# Substitutions in a minibinder against a RimJ/RimL family N-acetyltransferase

The target was a RimJ/RimL family protein N-acetyltransferase from a Euryarchaeota archaeon, possibly a single domain of the full protein.

Target sequence: MLQCTGENVTESGDWRKDSGDSRPEPALGLLVSDDLEISVPVESDAEELFSVIDANRDYLREWLPWLDDILSIDDEKSMIRNFWNNGDDSVIYVIRLNGAIVGVVSLNWLDWNNRSFGLGYWVSEDWSGRGIATKSCSRLIDHCFSDLGLHRSVIEASVHNIPSRAIAEKLGMRLEGISKDREWLYDHFTDSVMYAITQPEWLGKVNDESALDP

Starting binder, 68 residues: MESLLDFLKEHLKNKEDRKAYFEYVMSNDFSREDVREIAFFFARQDDSAPLARLLLKHYGLRYFFYFI

The target site spanned helices and loops from Trp63 to Ser90, together with strand residues including Val104, Asn108, Tyr121, Ala157 and Trp184. It offered a mixture of aromatic, aliphatic, polar and charged side chains.

All structures and changes in binding described here came from computation, not experiment. A script chose the substitutions, all of them in the binder, and each trial was compared with the best design up to that point, called the working design. At first this was the starting binder, which could not be placed on the target with confidence.

## 1. Phe40 to Ile

Phe40, in the binder's third helix, had no assignable contacts and was changed to Ile. The predicted effect was unfavorable for binding. The variant also lacked a reliable pose, so no contact explained the loss, although Ile offers less surface than an aromatic ring. Phe40 stayed.

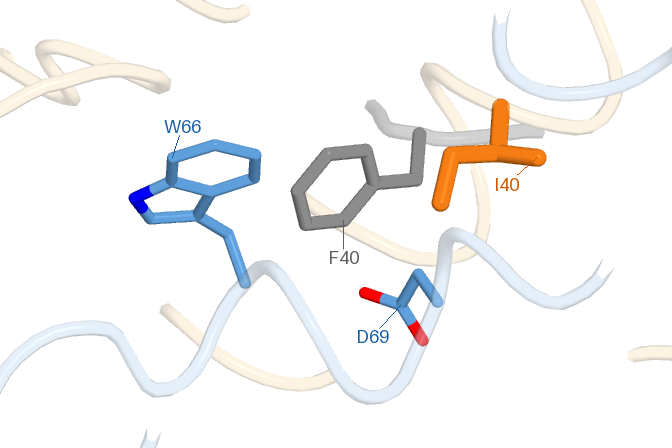
Binder Phe40 to Ile near target Trp66 and Asp69, with the old side chain in gray, the new one in orange and target residues in blue. In every panel, a dashed line is a polar contact in that particular model; only those that persist from model to model count as bonds in the text.

## 2. Phe7 to Tyr

Phe7, in the binder's first helix and without known partners, became Tyr. The model suggested that this left affinity about where it was. The placement remained uncertain, and the added hydroxyl had no evident role. The substitution was not kept.

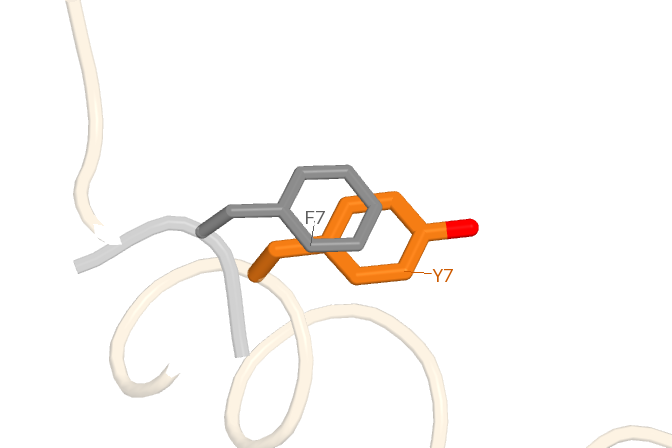
Binder Phe7 to Tyr, with no target residue near enough to be drawn.

## 3. Arg36 to Tyr, Phe40 to Arg and Arg44 to His

These residues lay on successive turns of the binder's third helix, with their partners undetermined. The combination was a predicted loss for binding. No dependable pose emerged, and the cost could not be assigned to any one change in charge or shape along this face. All three were discarded.

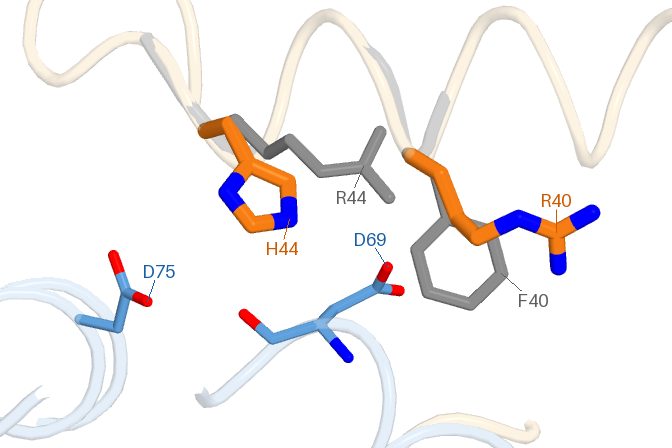
Binder Arg44 to His and Phe40 to Arg, superposed near target Asp69 and Asp75.

## 4. Ile68 to Phe

Ile68, the last residue of the binder's C-terminal tail, had no established contacts and became Phe. The computed result was essentially unaltered binding. With the complex still undefined, this said little about the room available for a ring. Ile68 was retained.

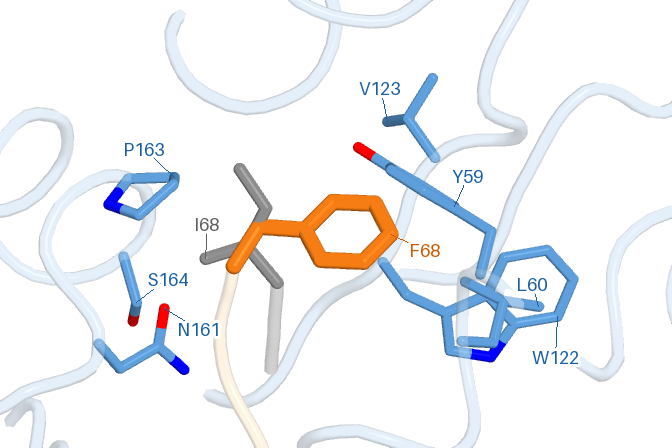
Binder Ile68 to Phe among target residues including Trp122, Val123, Pro163 and Ser164.

## 5. His11 to Asn, Arg44 to Ser and Tyr66 to Ser

Small polar residues replaced His11 in the binder's first helix, Arg44 in its third and Tyr66 in its tail, none of which had defined partners. When they were introduced, the modelled complex was about as tight as before.

This variant could be placed on the target. Ser44 made a backbone hydrogen bond to target Asn82, Ser66 grazed target Leu64 and Asn108, and Asn11 made no consistent contact. A clearer pose had not brought better predicted binding, and the working design stayed the same.

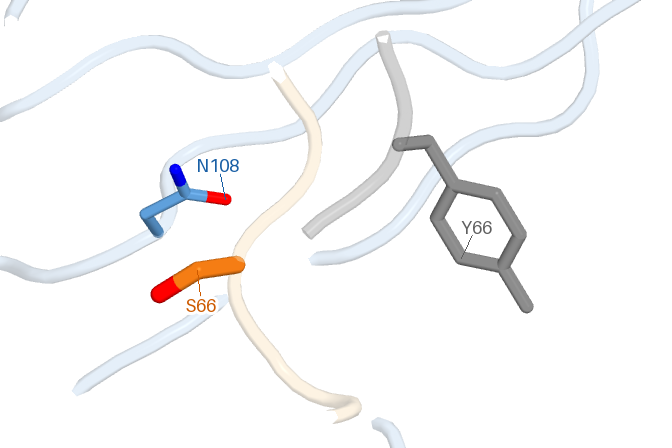
Binder Tyr66 to Ser, superposed beside target Asn108.

## 6. Arg36 to Val, Ala52 to His and Phe64 to Met

These substitutions fell in the binder's third, fourth and fifth helices, where the old contacts were unknown. Engineered into the working design, they were predicted to loosen binding. There was no trustworthy pose from which to read a cause, and the set was dropped.

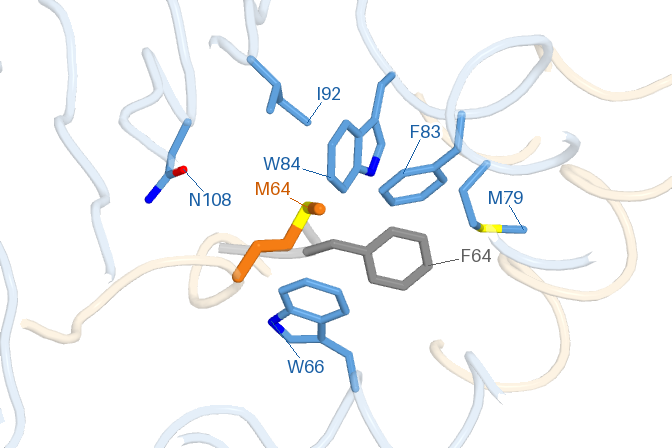
Binder Phe64 to Met among target residues including Trp66, Met79, Phe83 and Trp84.

## 7. Ala43 to Tyr, Tyr63 to Ile and Phe64 to Lys

Ala43 sat in the binder's third helix, and Tyr63 and Phe64 in its fifth, all without assignable partners. The computed effect of replacing them was unfavorable for binding. The variant's placement was also unresolved. The added bulk at 43 or the charge at 64 may have been costly, but neither was tested alone, and nothing was carried forward.

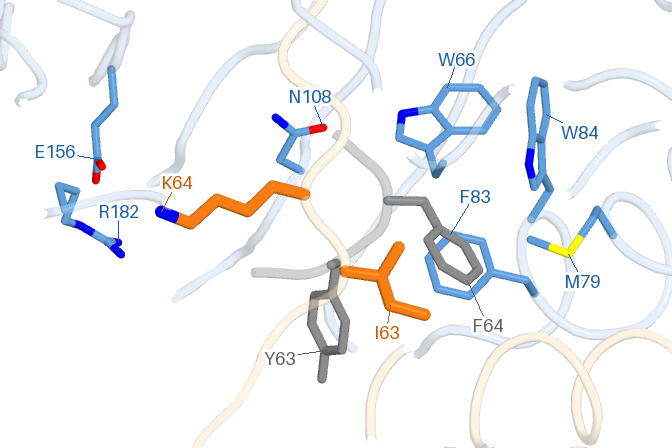
Binder Phe64 to Lys and Tyr63 to Ile near target residues including Trp66, Phe83, Glu156 and Arg182.

## 8. Glu33 to Met

Glu33, early in the binder's third helix, had no known contacts and became Met. The model suggested that this left affinity lower than before. Exchanging a carboxylate for a nonpolar chain produced no reliable pose, so the reason stayed unclear. Glu33 was kept.

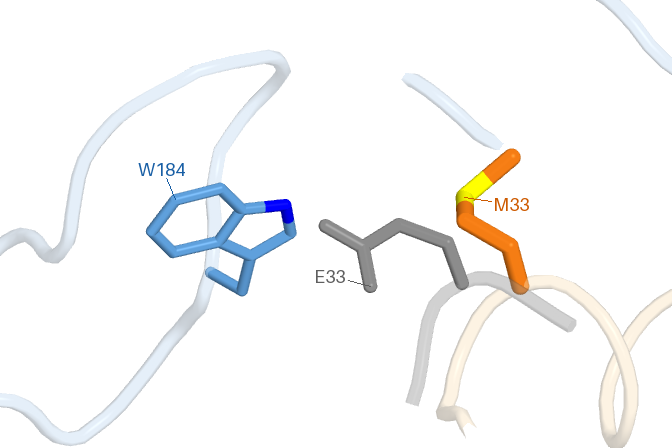
Binder Glu33 to Met near target Trp184.

## 9. Arg36 to Ser

Arg36, in the binder's third helix and still without a defined partner, became Ser. This was a predicted loss for binding, and the variant gave no contacts to interpret. Every variant lacking Arg36 had fared worse, and this one isolated the position, suggesting that the long, positive side chain was useful. Arg36 stayed.

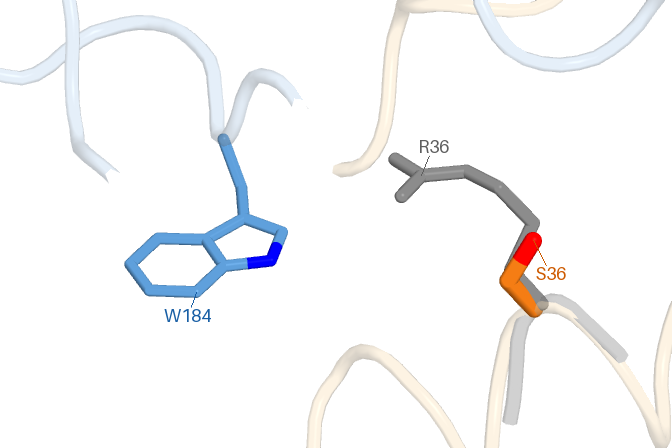
Binder Arg36 to Ser near target Trp184.

## 10. Phe64 to Leu

Phe64, in the binder's fifth helix, had no established contacts and was changed alone to Leu. The computed result was tighter binding, and the variant became the working design.

The binder now had a defined pose, yet Leu64 only brushed target Trp66, too little to explain the gain. One inference was that Leu let the neighboring tail settle. There, binder Phe67 lay against target Trp66, Trp84, Ile92 and Val104 and made a backbone-to-backbone hydrogen bond with target Tyr121. Met and Lys at 64 had appeared only with other changes, so they offered no clean comparison.

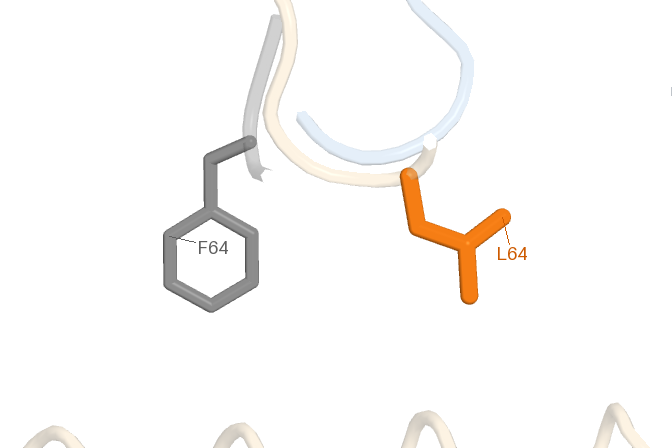
Binder Phe64 to Leu, superposed, with no target residue close enough to be drawn.

## 11. Ile68 to Val

The binder's terminal Ile68, which rested against target Gly120, Tyr121, Ala157 and Ser164, was shortened to Val. With this substitution, the predicted complex was little different.

Val68 kept those contacts except Ser164. It also made a backbone-to-backbone hydrogen bond with target Tyr121, while binder Phe67 lost its own. The tail appeared able to trade one such bond for another, and the neutral results for both Val and Phe suggested some tolerance of size. Ile68 remained.

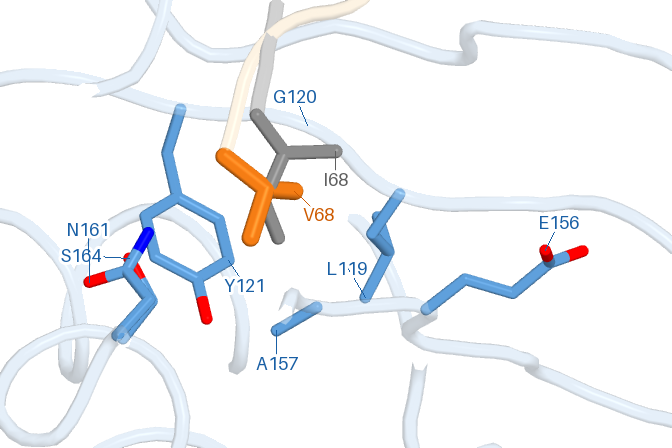
Binder Ile68 to Val among target residues including Gly120, Tyr121, Ala157 and Ser164.

## 12. Arg44 to Leu, Arg53 to Phe and Leu64 to Ile

Binder Arg44 had a salt bridge with target Asp75, lay against Ser78 and made hydrogen bonds to the Asp69 backbone and to Asn82. Arg53, in the binder's fourth helix, rested on target Phe83 and Asn86 and hydrogen-bonded to their backbones. Leu64 only skimmed target Trp66. Engineered into the working design, the three substitutions loosened predicted binding greatly.

The complex lost its defined pose. Leu and Phe could not reproduce the arginines' side-chain bonds, and β-branched Ile may have disturbed the helix leading into the tail. These causes could not be separated, and the set was discarded.

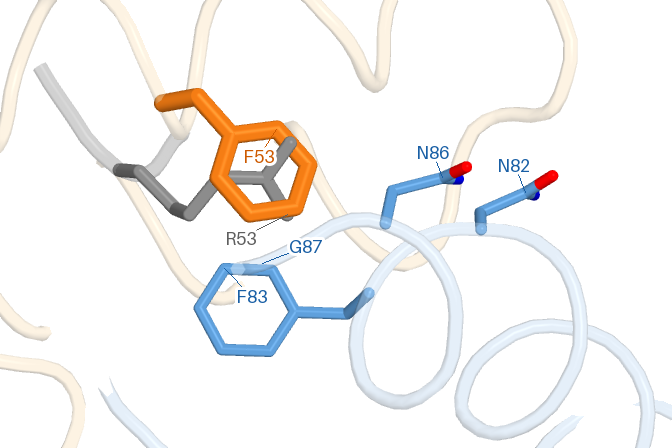
Binder Arg53 to Phe near target Asn82, Phe83, Asn86 and Gly87.

## 13. Ala52 to Ile, Leu64 to Val and Phe67 to Leu

Binder Ala52 touched target Phe83, and Leu64 lay at the edge of target Trp66. Binder Phe67 nestled among target Trp66, Trp84, Ile92, Val104, Ser106 and Gly120, with backbone hydrogen bonds to Asn108 and Tyr121. The predicted effect of the three changes was strongly unfavorable for binding.

No reliable placement survived. Leu67 may have underfilled the space occupied by the ring, but the variant also enlarged residue 52 and again put a β-branched residue at 64. None of the three was kept.

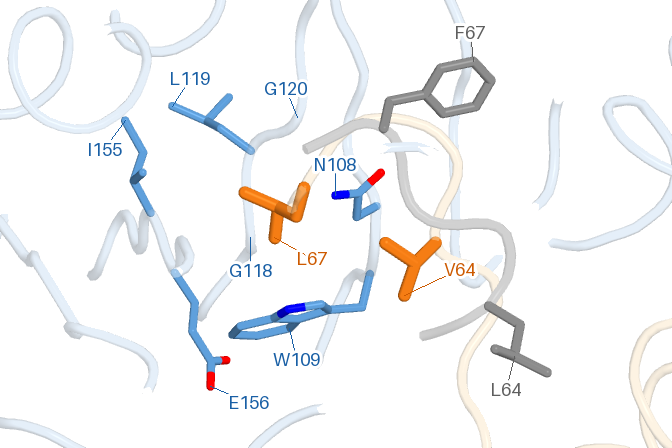
Binder Phe67 to Leu and Leu64 to Val, superposed near target residues including Asn108, Trp109, Gly120 and Ile155.

## 14. Ala43 to Lys, Ala52 to Leu and Phe65 to Met

All three old binder residues contacted target Phe83, and Phe65, in the fifth helix, also lay against target Trp66. The model suggested that the substitutions left affinity far lower than before.

The variant could not be positioned with confidence. A charge beside a hydrophobic patch, crowding at 52 and the loss of a ring were all plausible causes. His, Ile and Leu at 52 had each appeared in a losing combination, though never alone. The working design was unchanged.

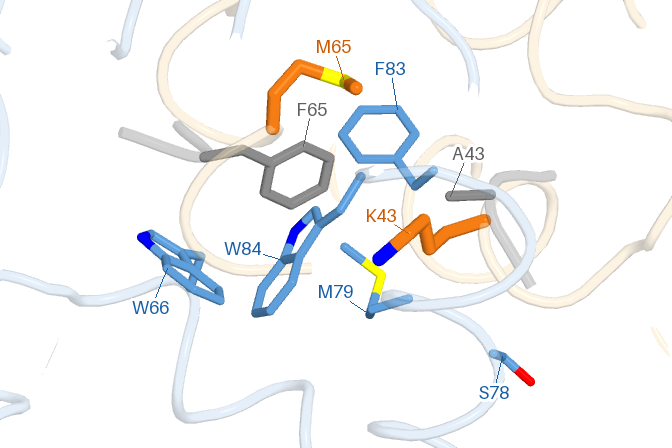
Binder Ala43 to Lys and Phe65 to Met, superposed near target Trp66, Ser78, Met79, Phe83 and Trp84.

## 15. Ala43 to Ile

Ala43, late in the binder's third helix, touched only target Phe83 and was changed to Ile. This was a large predicted gain for binding, and the variant became the working design.

Ile43 kept the Phe83 contact, extended to target Ser78 and Met79, and made a backbone hydrogen bond to Asn82. Binder Arg44 meanwhile stopped packing against Ser78. A compact hydrophobic side chain probably filled space that Ala had left open. That reading fitted the earlier losses with bulkier Tyr and charged Lys, although both had come with other substitutions.

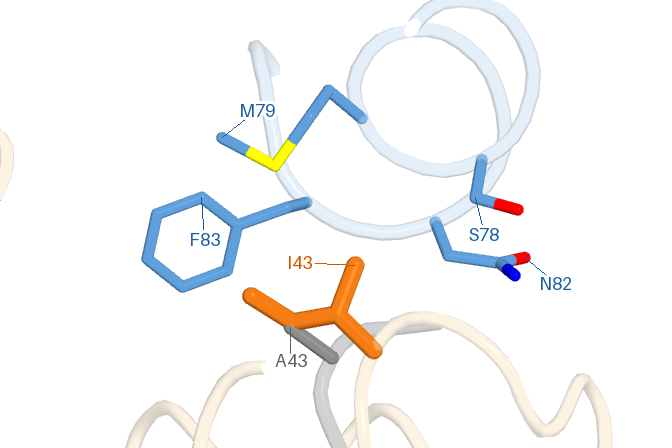
Binder Ala43 to Ile beside target Ser78, Met79, Asn82 and Phe83.

## 16. Ala49 to Gly, Arg53 to Met and Tyr63 to Gln

In the binder's fourth helix, Ala49 touched target Asn82, while Arg53 lay on target Phe83, hydrogen-bonded to its backbone and formed a salt bridge with Asp89. Binder Tyr63 rested against target Glu183. The computed result of the three substitutions was tighter binding, and all were carried forward.

Gly49 only grazed target Asn82 and Asn86, Met53 kept the packing on Phe83, and Gln63 hydrogen-bonded to target Arg182. Elsewhere, binder Gln45 gained a backbone hydrogen bond to Asn82, and binder Lys57 took up a salt bridge with Asp89. The gain may have come from this redistribution of polar contacts, but no single substitution could be credited.

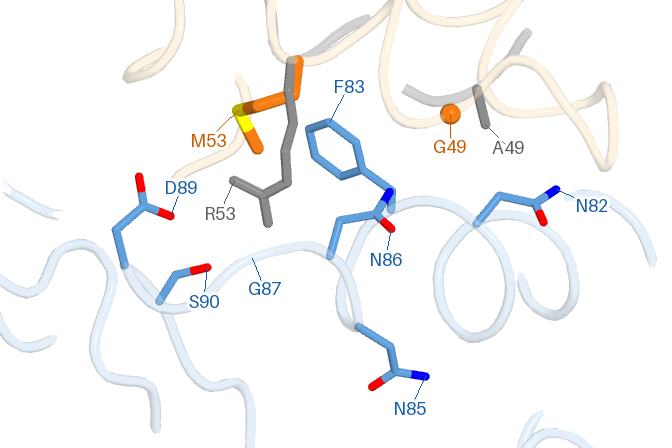
Binder Arg53 to Met and Ala49 to Gly near target residues including Asn82, Phe83, Asn86 and Asp89.

## 17. Arg44 to Ser, Met53 to Lys and Tyr66 to Ser

Binder Arg44 by now only brushed target Asp75, Ser78 and Asn82, and Met53 lay on target Phe83. Binder Tyr66 packed against target Asn108 and Trp109, with a backbone hydrogen bond to Trp66. When the substitutions were introduced, the modelled complex was weaker.

Ser44 grazed target Ser78 and Asn82, while Ser66 lost Trp109 but kept the other contacts. Lys53 stayed on target Phe83, bonded to the Phe83 and Asn86 backbones and paired with Asp89. However, binder Lys57 and Arg62 each lost a bond to Asp89, and binder Phe40 left target Met79.

Lys53 seemed to have displaced existing bonds while packing thinned elsewhere. Both serines had been part of a neutral combination in trial 5, so any cost from them probably depended on context. The set was not kept.

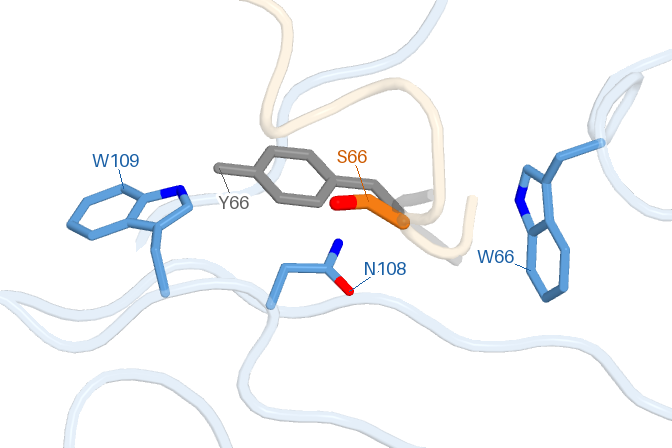
Binder Tyr66 to Ser near target Trp66, Asn108 and Trp109.

## The resulting design and what the target favored

The best design came from trial 16 and carried Ala43 to Ile, Ala49 to Gly, Arg53 to Met, Tyr63 to Gln and Phe64 to Leu. It had a confidently modelled interface and was predicted to bind far better than the start.

Final sequence: MESLLDFLKEHLKNKEDRKAYFEYVMSNDFSREDVREIAFFFIRQDDSGPLAMLLLKHYGLRQLFYFI

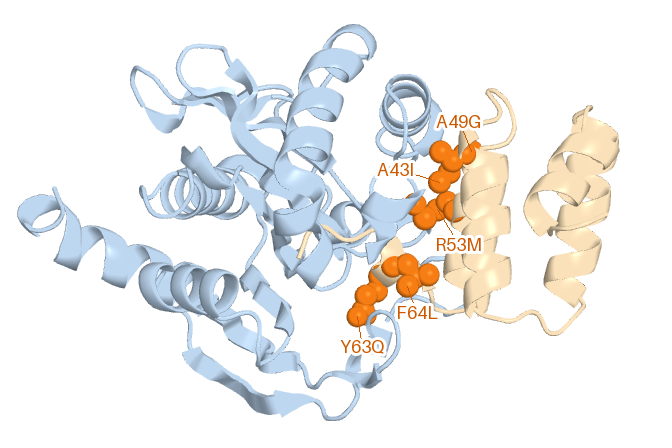
The whole final complex, with the target in pale blue, the binder in pale orange and side chains that differ from the start as orange spheres.

The predictions favored hydrophobic cover over target Met79 and Phe83, supplied by binder Phe40, Ile43, Met53, Leu56 and Phe65. A compact aliphatic residue at 43 had the strongest support. Leu was favored over Phe at 64, despite making little direct contact.

In the binder's tail, the favored design had aromatic residues at 66, against target Asn108 and Trp109, and at 67, among target Trp66, Trp84, Ile92, Val104 and Trp122. Backbone hydrogen bonds tied the tail to the target, and position 68 accepted either Ile or Val.

Polar contacts surrounded this packing. Binder Arg36 paired with target Asp69, binder Lys57 and Arg62 with target Asp89, and binder Asp46 with target Arg81. Binder Gln63 bonded to target Arg182, and the binder backbone at 43 and 45 to target Asn82.

The predictions argued directly against Ile at 40, Met at 33 and Ser at 36. On the weaker evidence of combined substitutions, they also disfavored Tyr or Lys at 43, larger residues at 52, Phe or Lys at 53, β-branched residues at 64, and removing the rings at 65 or 67.